The target is a hemerythrin domain-containing protein from Streptomyces.

Target sequence: MAHKQDVLELLVGDHRETERMFAAFEASRDPVRRRELVDLVVAGLERHSAAEEEHLYPVVRRVLPDGDEIAARELAEHAEVGRTIDALDGADPTDTAFARDVATLMRQVQEHVVEEENEVFPRLRAALTPGERAELGARAMDPGAGATGPRAGLADRVRAWLTGRTHLM

Starting binder sequence: MRRRIRRWLRNLRRLARRIDDEEIRELLDEKFDRLDEKLETMDEEDFEEKSEEIREALRIAHDIIEEALRRRLRR

Computed backbone of the complex, before any changes:
């Protein structure tokens, strides 16, 4: 059996990666590097938020007695982050507003992360078996049939995706 | 929802340009061109029907790009 990782551990890993990128942003004074780091953070947040919305929050609603209220709050926080991402989309890293908008994003993400890890994830861990969390992790992180096979070269994976091994078009 | 997907795609295109491997860049660019073209021409009914498939494609693209950039950043 291939390794199945706990969905909560995977999501916490995403959180740590985002924090590392924010720290790298703060350590850099190069606008080009800063723009790159913001793009990396945003890409990770888009993927992370999508996985939570599609796979995690439906489970929150189902297994926690206040799950509807929790899911609604978390979705509102995602929308707030999304508005900050909109402001940063393609923004010039030398503009005065850029650093301010990144600082806003950092605070929003930190507050969301703290709430999830301290209030939501422990309750999910208590409500779900290790097997259920592993199954959820596989669904949230599995991009398709070929993703879990032997590691083909990166170019081969891209080529397979383009030749119609994906569902899209 | 379409605006969020287009935003995500734009971000991924910017990141893909930073990949060192020219073959990978060109293959990804070809797929992104097709996605951009479809997103420009889809009506709302088609978009709603295909939105889950589009998000899956973006996840796959993200994972490819992340691996390509992470591989270059490991030292």
């Amino acid at each position: 059996m291939a390794h199945k990782q706990d969905v909560l551990e995977l999501l916490v890993g995403d959180h740590r990666e985002t924090e590392r990128m924010f720290a790298a942003f703060e350590a850099s004074r190069d606008p080009v590097r800063r723009r790159e780091l913001v793009d990396l953070v945003v890409a990770g947040l888009e993927r992370h938020s999508a996985a939570e919305e599609e796979h995690l929050y439906p489970v929150v609603r189902r297994v926690l007695p206040d799950g509807d209220e929790i899911a609604a709050r978390e979705l509102a926080e995602h929308a707030e982050v999304g508005r900050t991402i909109d402001a940063l989309d393609g923004a010039d890293p030398t503009d005065t507003a850029f650093a301010r908008d990144v600082a806003t994003l950092m605070r929003q993400v930190q507050e969301h992360v703290v709430e999830e890890e301290n209030e939501v994830f422990p309750r999910l861990r208590a409500a779900l078996t290790p097997g259920e969390r592993a199954e959820l992790g596989a669904r949230a992180m599995d991009p398709g049939a070929g993703a879990t096979g032997p590691r083909a070269g990166l170019a081969d994976r891209v080529r397979a995706w383009l030749t119609g091994r994906t569902h899209l078009m | 929802m379409r605006r969020r997907i287009r935003r995500w795609l734009r971000n991924l295109r910017r990141l893909a340009r930073r990949i060192d491997d020219e073959e990978i860049r060109e293959l990804l660019d070809e797929k992104f061109d097709r996605l951009d073209e479809k997103l420009e021409t889809m009506d709302e009914e088609d978009f709603e029907e295909k939105s889950e498939e589009i998000r899956e494609a973006l996840r796959i693209a993200h994972d490819i790009i992340e691996e390509a950039l992470r591989r270059r950043l490991r030292r």

All structures and outcomes here are computed predictions, and none has been tested in the laboratory.

Q: Binder Leu15 rests against target Asp39 and Leu40, and binder Leu69 grazes that same leucine. What happens on swapping leucine 15 to glutamate and leucine 69 to methionine?

A: Predicted affinity decreases sharply, and the binder can no longer be placed reliably. There are no contacts to interpret, though a glutamate beside target Asp39 would plausibly be repelled. The starting design remains the running best.

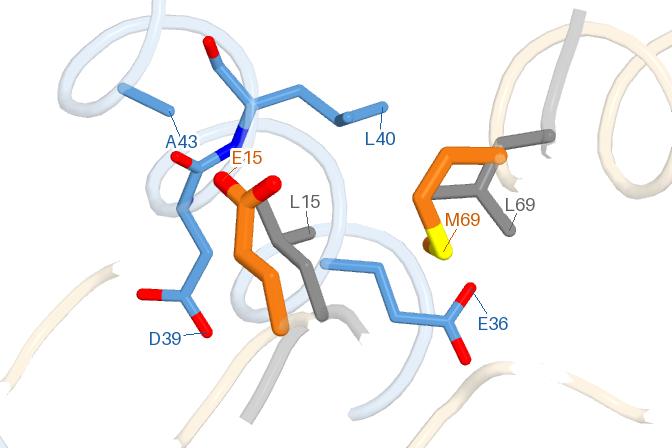
Leucine 15 to glutamate and leucine 69 to methionine near target Asp39 and Leu40, with old side chains gray, new ones orange and target residues blue. The close-ups each come from a single predicted structure, whose polar contacts are dashed; only those that persist from model to model count as bonds in the text.

Q: Binder Ile54 has no lasting contact, while Ala57 brushes target Trp161. How does a variant with isoleucine 54 to valine and alanine 57 to leucine fare?

A: Predicted affinity is about the same. Both new residues reach target Leu168, and Leu57 also leans on target Trp161, yet these greasy contacts bring no clear gain. Neither swap is kept.

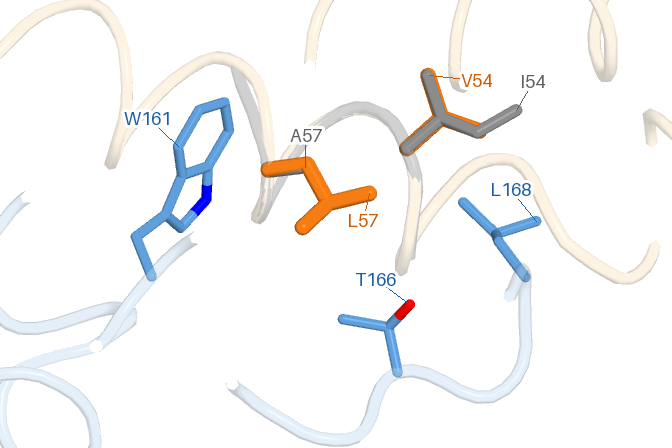
Alanine 57 to leucine and isoleucine 54 to valine, with target Trp161 and Leu168.

Q: What about lysine 31 to glutamate with glutamate 56 to glutamine? The lysine lies along target Trp161 and Leu162, and the glutamate skims target Pro143.

A: Predicted affinity hardly moves, so the running best stands. Binder Glu31 retains the lysine's contacts and adds a salt bridge to target Arg165, while Gln56 grazes target Asp142. Position 31 seems to accept either charge.

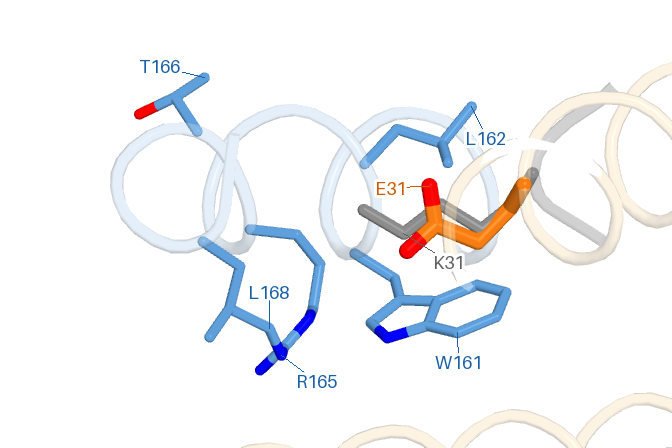
Lysine 31 to glutamate, with target Trp161, Leu162 and Arg165.

Q: Binder Arg7 forms salt bridges with target Glu46 and Asp86, touches Ile85 and hydrogen bonds to the Gly82 backbone. Binder Arg34 has no regular partner. What follows from arginine 7 to histidine and arginine 34 to histidine?

A: The pair is predicted to destabilize the complex greatly and is dropped. His7 reaches only target Asp86, by a hydrogen bond, and His34 bonds to the backbone of target Met169. The likelier cause is position 7, where a shorter, mostly neutral side chain cannot bridge the acidic patch.

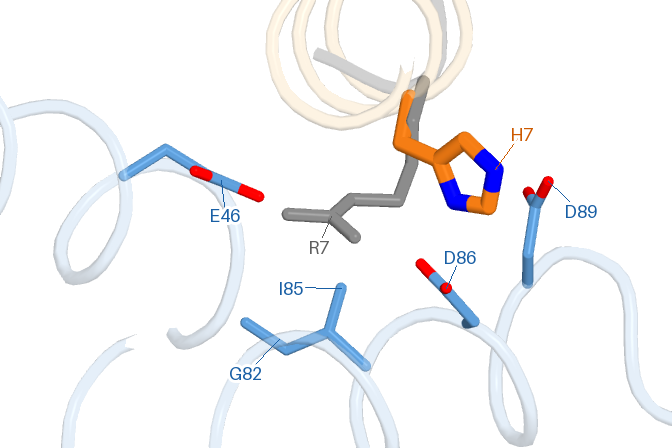
Arginine 7 to histidine, with target Glu46, Gly82, Ile85 and Asp86.

Q: Binder Arg10 pairs with target Asp89, and binder Asp63 with target Arg47. What do arginine 10 to phenylalanine and aspartate 63 to glutamate do?

A: Predicted affinity decreases, and the variant is set aside. Phe10 still touches target Asp89 but offers it no charge, and Glu63 only skims target Pro143 and Arg157. Either lost salt bridge could be responsible.

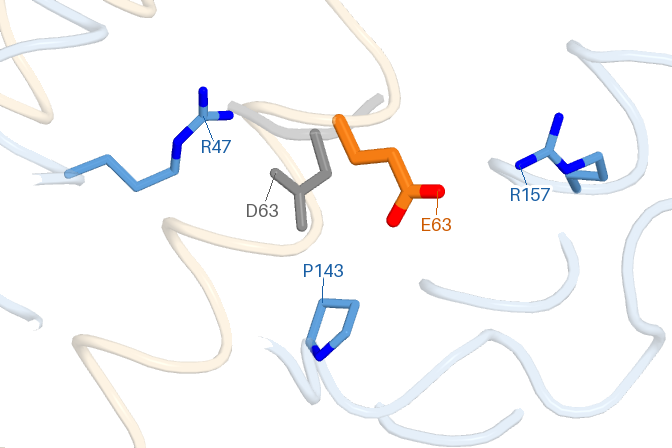
Aspartate 63 to glutamate, with target Arg47, Pro143 and Arg157.

Q: Binder Asn11 touches target Val42 and Asp39, hydrogen bonding to the latter's backbone, while binder Asp46 has no stable contact. What comes of asparagine 11 to proline and aspartate 46 to glutamate?

A: These swaps are predicted to stabilize the complex, and this variant becomes the running best. Pro11 nestles against target Asp39, Val42 and Ala43, while binder Glu46 stays free. Binder Arg7 loses its bonds to target Gly82 and Asp86 but lies closer against target Glu46. Proline usually strains a helix, but a compact nonpolar side chain may suit this spot. Neither swap is tested alone.

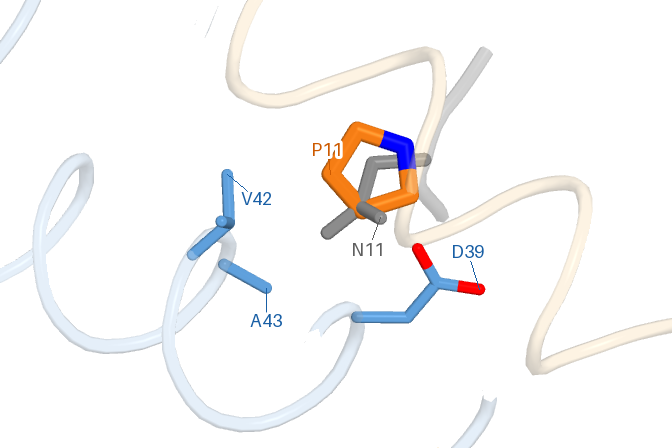
Asparagine 11 to proline, with target Asp39, Val42 and Ala43.

Q: With binder Pro11 against target Asp39, Val42 and Ala43, and binder Leu35 against target Met169, how do proline 11 to glutamate and leucine 35 to phenylalanine turn out?

A: They are predicted to destabilize the complex and are discarded. Glu11 keeps target Val42 and Ala43 but brings its charge close to Asp39 and Asp89, a probable source of repulsion. Phe35 moves to target Leu168 and may contribute too.

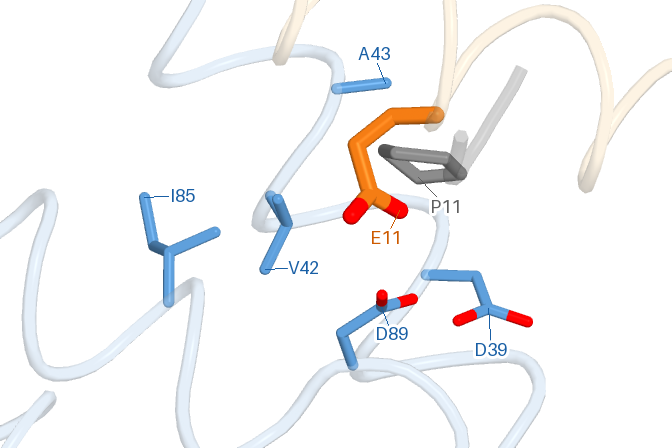
Proline 11 to glutamate, with target Asp39, Val42, Ala43 and Asp89.

Q: Binder Glu56 brushes target Pro143 and Gly144, and binder Glu66 forms a salt bridge with target Arg47. What is the effect of glutamate 56 to phenylalanine and glutamate 66 to aspartate?

A: Predicted affinity holds level, leaving the running best in place. Phe56 settles against target Pro143 and Arg165, while Asp66 gives up the bridge and just grazes target Leu40. A new bridge from binder Glu67 to target Arg157 might compensate.

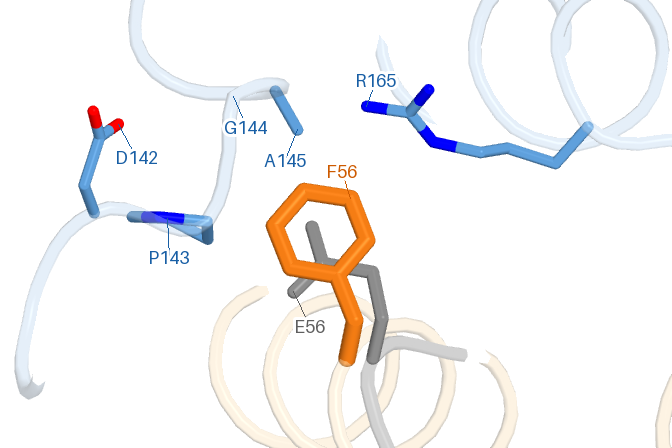
Glutamate 56 to phenylalanine, with target Pro143, Gly144 and Arg165.

Q: Binder Arg4 bridges to target Glu46 and Glu53 and touches Ser49 and Ala50, while binder Arg18 lies against target Glu36. What if the swaps are arginine 4 to leucine and arginine 18 to glutamine?

A: There is little change in predicted affinity, and neither is adopted. Leu4 covers target Glu46, Ser49 and Ala50, and Gln18 makes only slight contact with target Glu36. Nonpolar contact may stand in for the salt bridges at position 4.

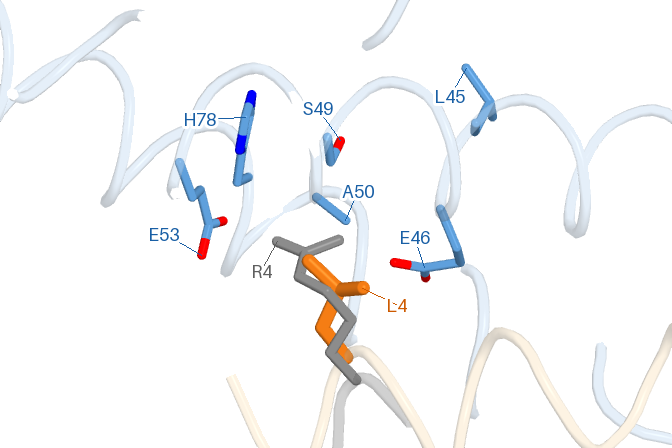
Arginine 4 to leucine, with target Glu46, Ser49, Ala50 and Glu53.

Q: Binder Glu53 and Ile54 both touch target Leu168. How about glutamate 53 to valine and isoleucine 54 to phenylalanine?

A: The variant is predicted to be about as stable as the running best, which stays. Val53 meets target Thr166 and Met169, and Phe54 also meets that methionine. This end of the target appears to trade one contact readily for another.

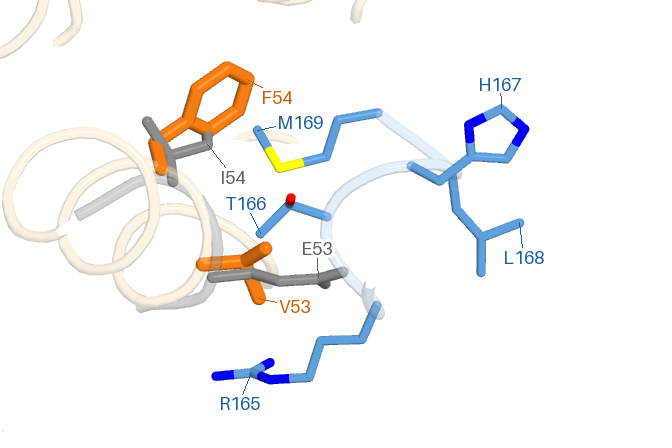
Glutamate 53 to valine and isoleucine 54 to phenylalanine, with target Thr166, Leu168 and Met169.

Q: What does glutamate 56 to methionine do alongside glutamate 66 to aspartate? As before, the former glutamate skims target Pro143 and Gly144, and the latter pairs with target Arg47.

A: Predicted affinity is essentially unchanged, and nothing carries forward. Met56 skims the same loop, and Asp66 again leaves target Arg47 for a glancing contact with Leu40. With no compensating contact this time, that bridge looks dispensable.

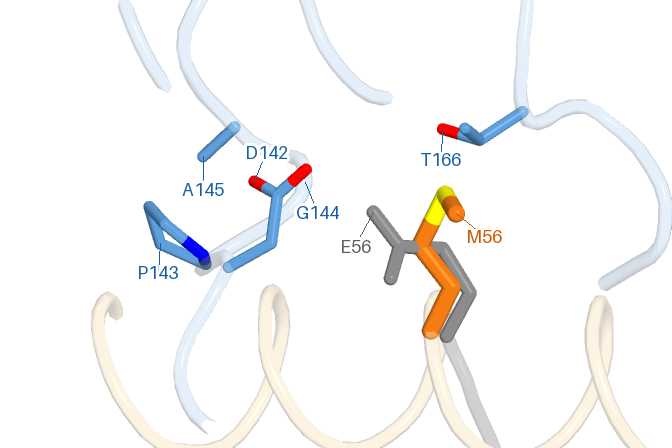
Glutamate 56 to methionine, with target Pro143 and Gly144.

Q: Binder Glu53 rests on target Leu168, and binder Glu67 on target Leu154. Where do glutamate 53 to isoleucine and glutamate 67 to arginine lead?

A: Predicted affinity stays similar, so the running best is retained. The binder shifts position, with Ile53 touching target Leu154 and Leu168 and Arg67 finding no steady partner. New contacts, including a bridge from binder Glu52 to target Arg151, may offset those lost.

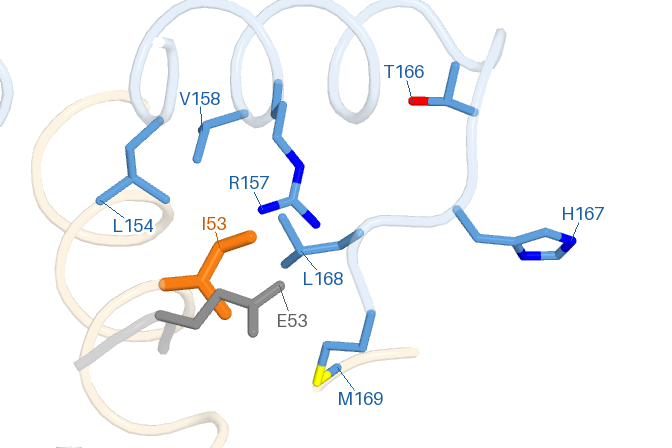
Glutamate 53 to isoleucine, with target Leu154 and Leu168.

Q: Binder Glu56 grazes target Pro143 and Gly144, while binder Ile64 sits among target Leu154, Val158 and Trp161. What results from glutamate 56 to glutamine and isoleucine 64 to valine?

A: The pair is predicted neither to stabilize nor to destabilize the complex appreciably, and is not kept. Gln56 loses touch with the target. Val64 holds target Leu154 and Val158 but falls short of Trp161, suggesting some leeway in size here.

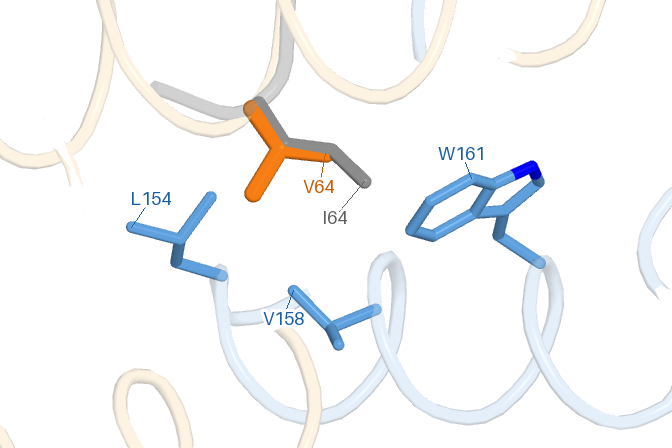
Isoleucine 64 to valine, with target Leu154, Val158 and Trp161.

Q: Binder Trp8 lies on target Ala43, Glu46 and Arg47. Binder Arg59 bridges to target Glu54 and touches Pro143. How do tryptophan 8 to tyrosine and arginine 59 to asparagine fare?

A: Predicted affinity increases, making this the running best. Tyr8 keeps the tryptophan's partners, and Asn59 lies against target Arg47, hydrogen bonding to it through its own backbone. Binder Arg7 regains its bridge to target Asp86. Removing a positive charge near target Arg47 may help, though the swaps' effects cannot be separated.

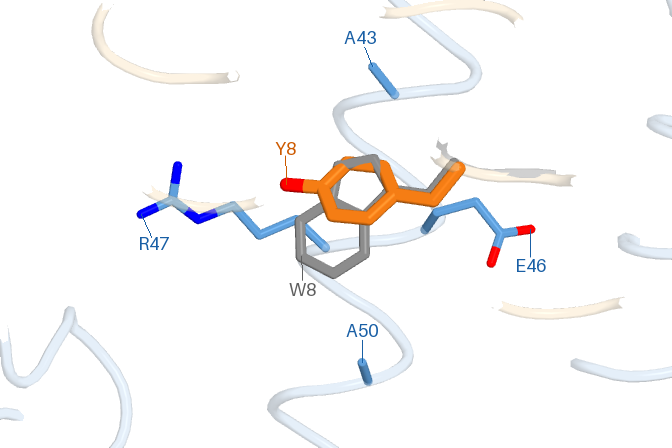
Tryptophan 8 to tyrosine, with target Ala43, Glu46 and Arg47.

Q: Binder Lys50 has no consistent contact, and binder Glu53 touches target Leu168. What happens with lysine 50 to alanine and glutamate 53 to valine?

A: No real change in affinity is predicted, and the running best holds. Ala50 remains unengaged, while Val53 touches target Thr166 and Leu168. Neither charge seems essential.

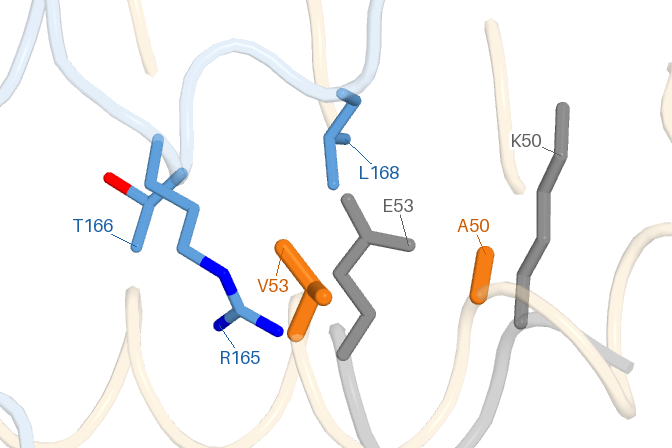
Glutamate 53 to valine and lysine 50 to alanine, with target Thr166 and Leu168.

Q: Binder Pro11 now contacts target Asp39 and Val42, and binder Lys38 contacts target Met169. What about proline 11 to alanine and lysine 38 to alanine?

A: Predicted affinity is comparable, and the swaps are left behind. Ala11 fits against target Val42 and Ala43, while Ala38 has no lasting partner. Being small and nonpolar probably matters more at position 11 than proline's ring does.

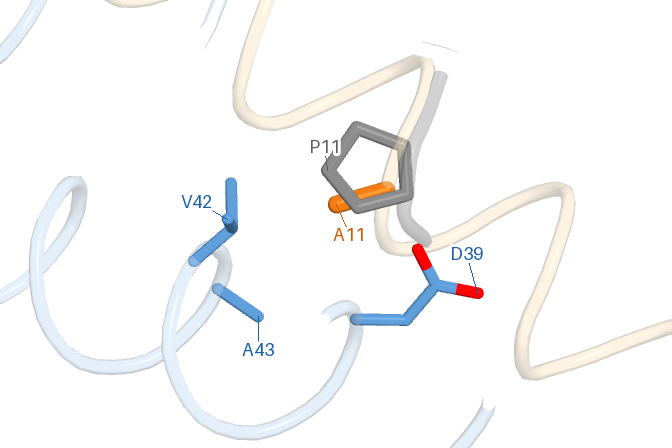
Proline 11 to alanine, with target Asp39, Val42 and Ala43.

Q: Binder Glu53 touches target Leu168, and binder Asn59 touches and hydrogen bonds to target Arg47. What follows from glutamate 53 to valine and asparagine 59 to aspartate?

A: Predicted affinity remains about level, so the running best is unchanged. Asp59 forms a salt bridge with target Arg47, and Val53 reaches target Leu154 as well as Leu168. The binder also shifts, pulling its Ile24 and Leu27 off target Val158, which may cancel any benefit.

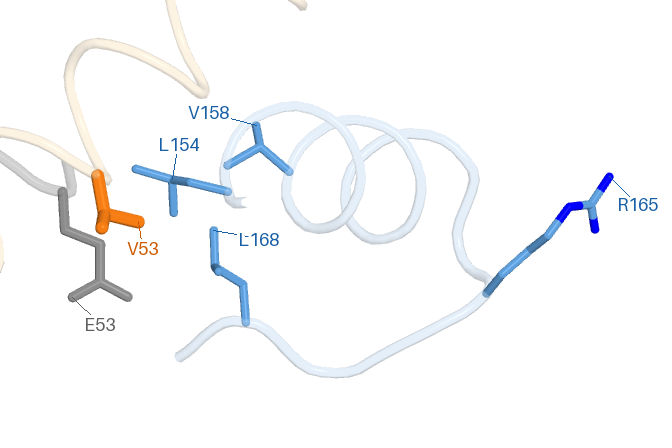
Glutamate 53 to valine, with target Leu154, Val158 and Leu168.

Q: Binder Lys38 rests against target Met169, and binder Arg55 against target Ala50. What do lysine 38 to leucine and arginine 55 to tryptophan bring?

A: The complex is predicted to be about equally stable, and neither swap is retained. Leu38 brushes target Leu168, and Trp55 spreads over target Arg47 and Ala50. The contacts do not reveal why the larger ring gains nothing.

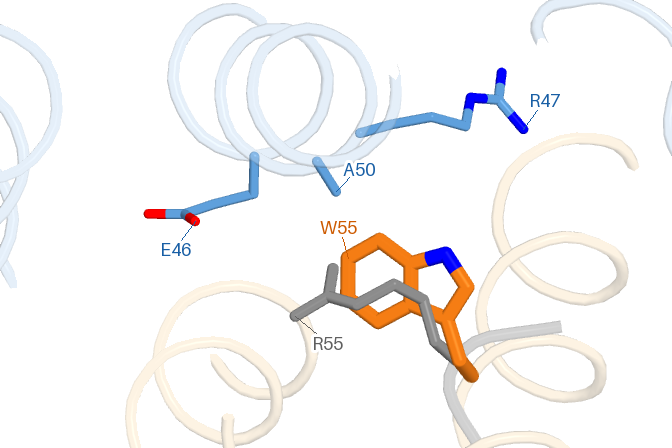
Arginine 55 to tryptophan, with target Arg47 and Ala50.

The best design overall carries tryptophan 8 to tyrosine, asparagine 11 to proline, aspartate 46 to glutamate and arginine 59 to asparagine. Its predicted affinity increases over the start, and its interface is modelled with confidence.

Final binder sequence: MRRRIRRYLRPLRRLARRIDDEEIRELLDEKFDRLDEKLETMDEEEFEEKSEEIREALNIAHDIIEEALRRRLRR

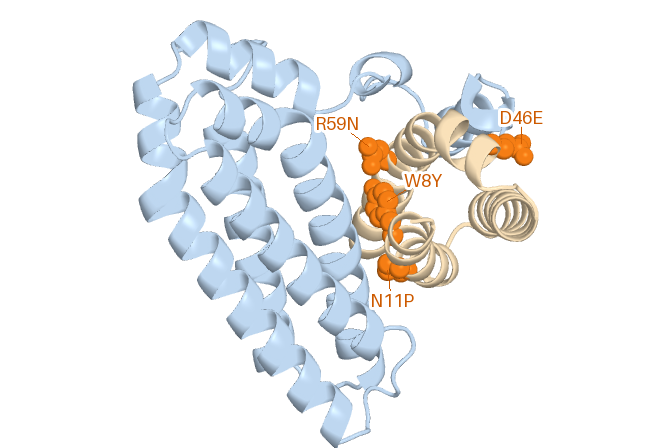
The final complex, with the target pale blue, the binder pale orange and side chains that differ from the start as orange spheres.

The predictions favor a first binder helix that presents positive charge to the target's acidic face, with Arg7 meeting target Glu46 and Asp86, and Arg10 and the untested Arg14 meeting target Asp89. Around these, they favor an aromatic residue at binder position 8, a small nonpolar one at 11 and leucine at 15, over the target stretch from Asp39 to Arg47.

Target Arg47 appears well served by binder Asp63 and by asparagine or aspartate at 59. The target's greasy patch of Leu154, Val158, Trp161 and Leu162 is covered by binder Ile24, Leu27, Ile60 and Ile64, of which only the last is varied. Binder positions 53, 54 and 56 are permissive, and extra hydrophobic contact there brings no clear predicted gain.

Since every swap comes paired with another, individual blame is an inference. Still, the predictions favor avoiding glutamate at binder positions 11 and 15, beside target Asp39, and preserving the salt bridges from binder Arg7, Arg10 and Asp63.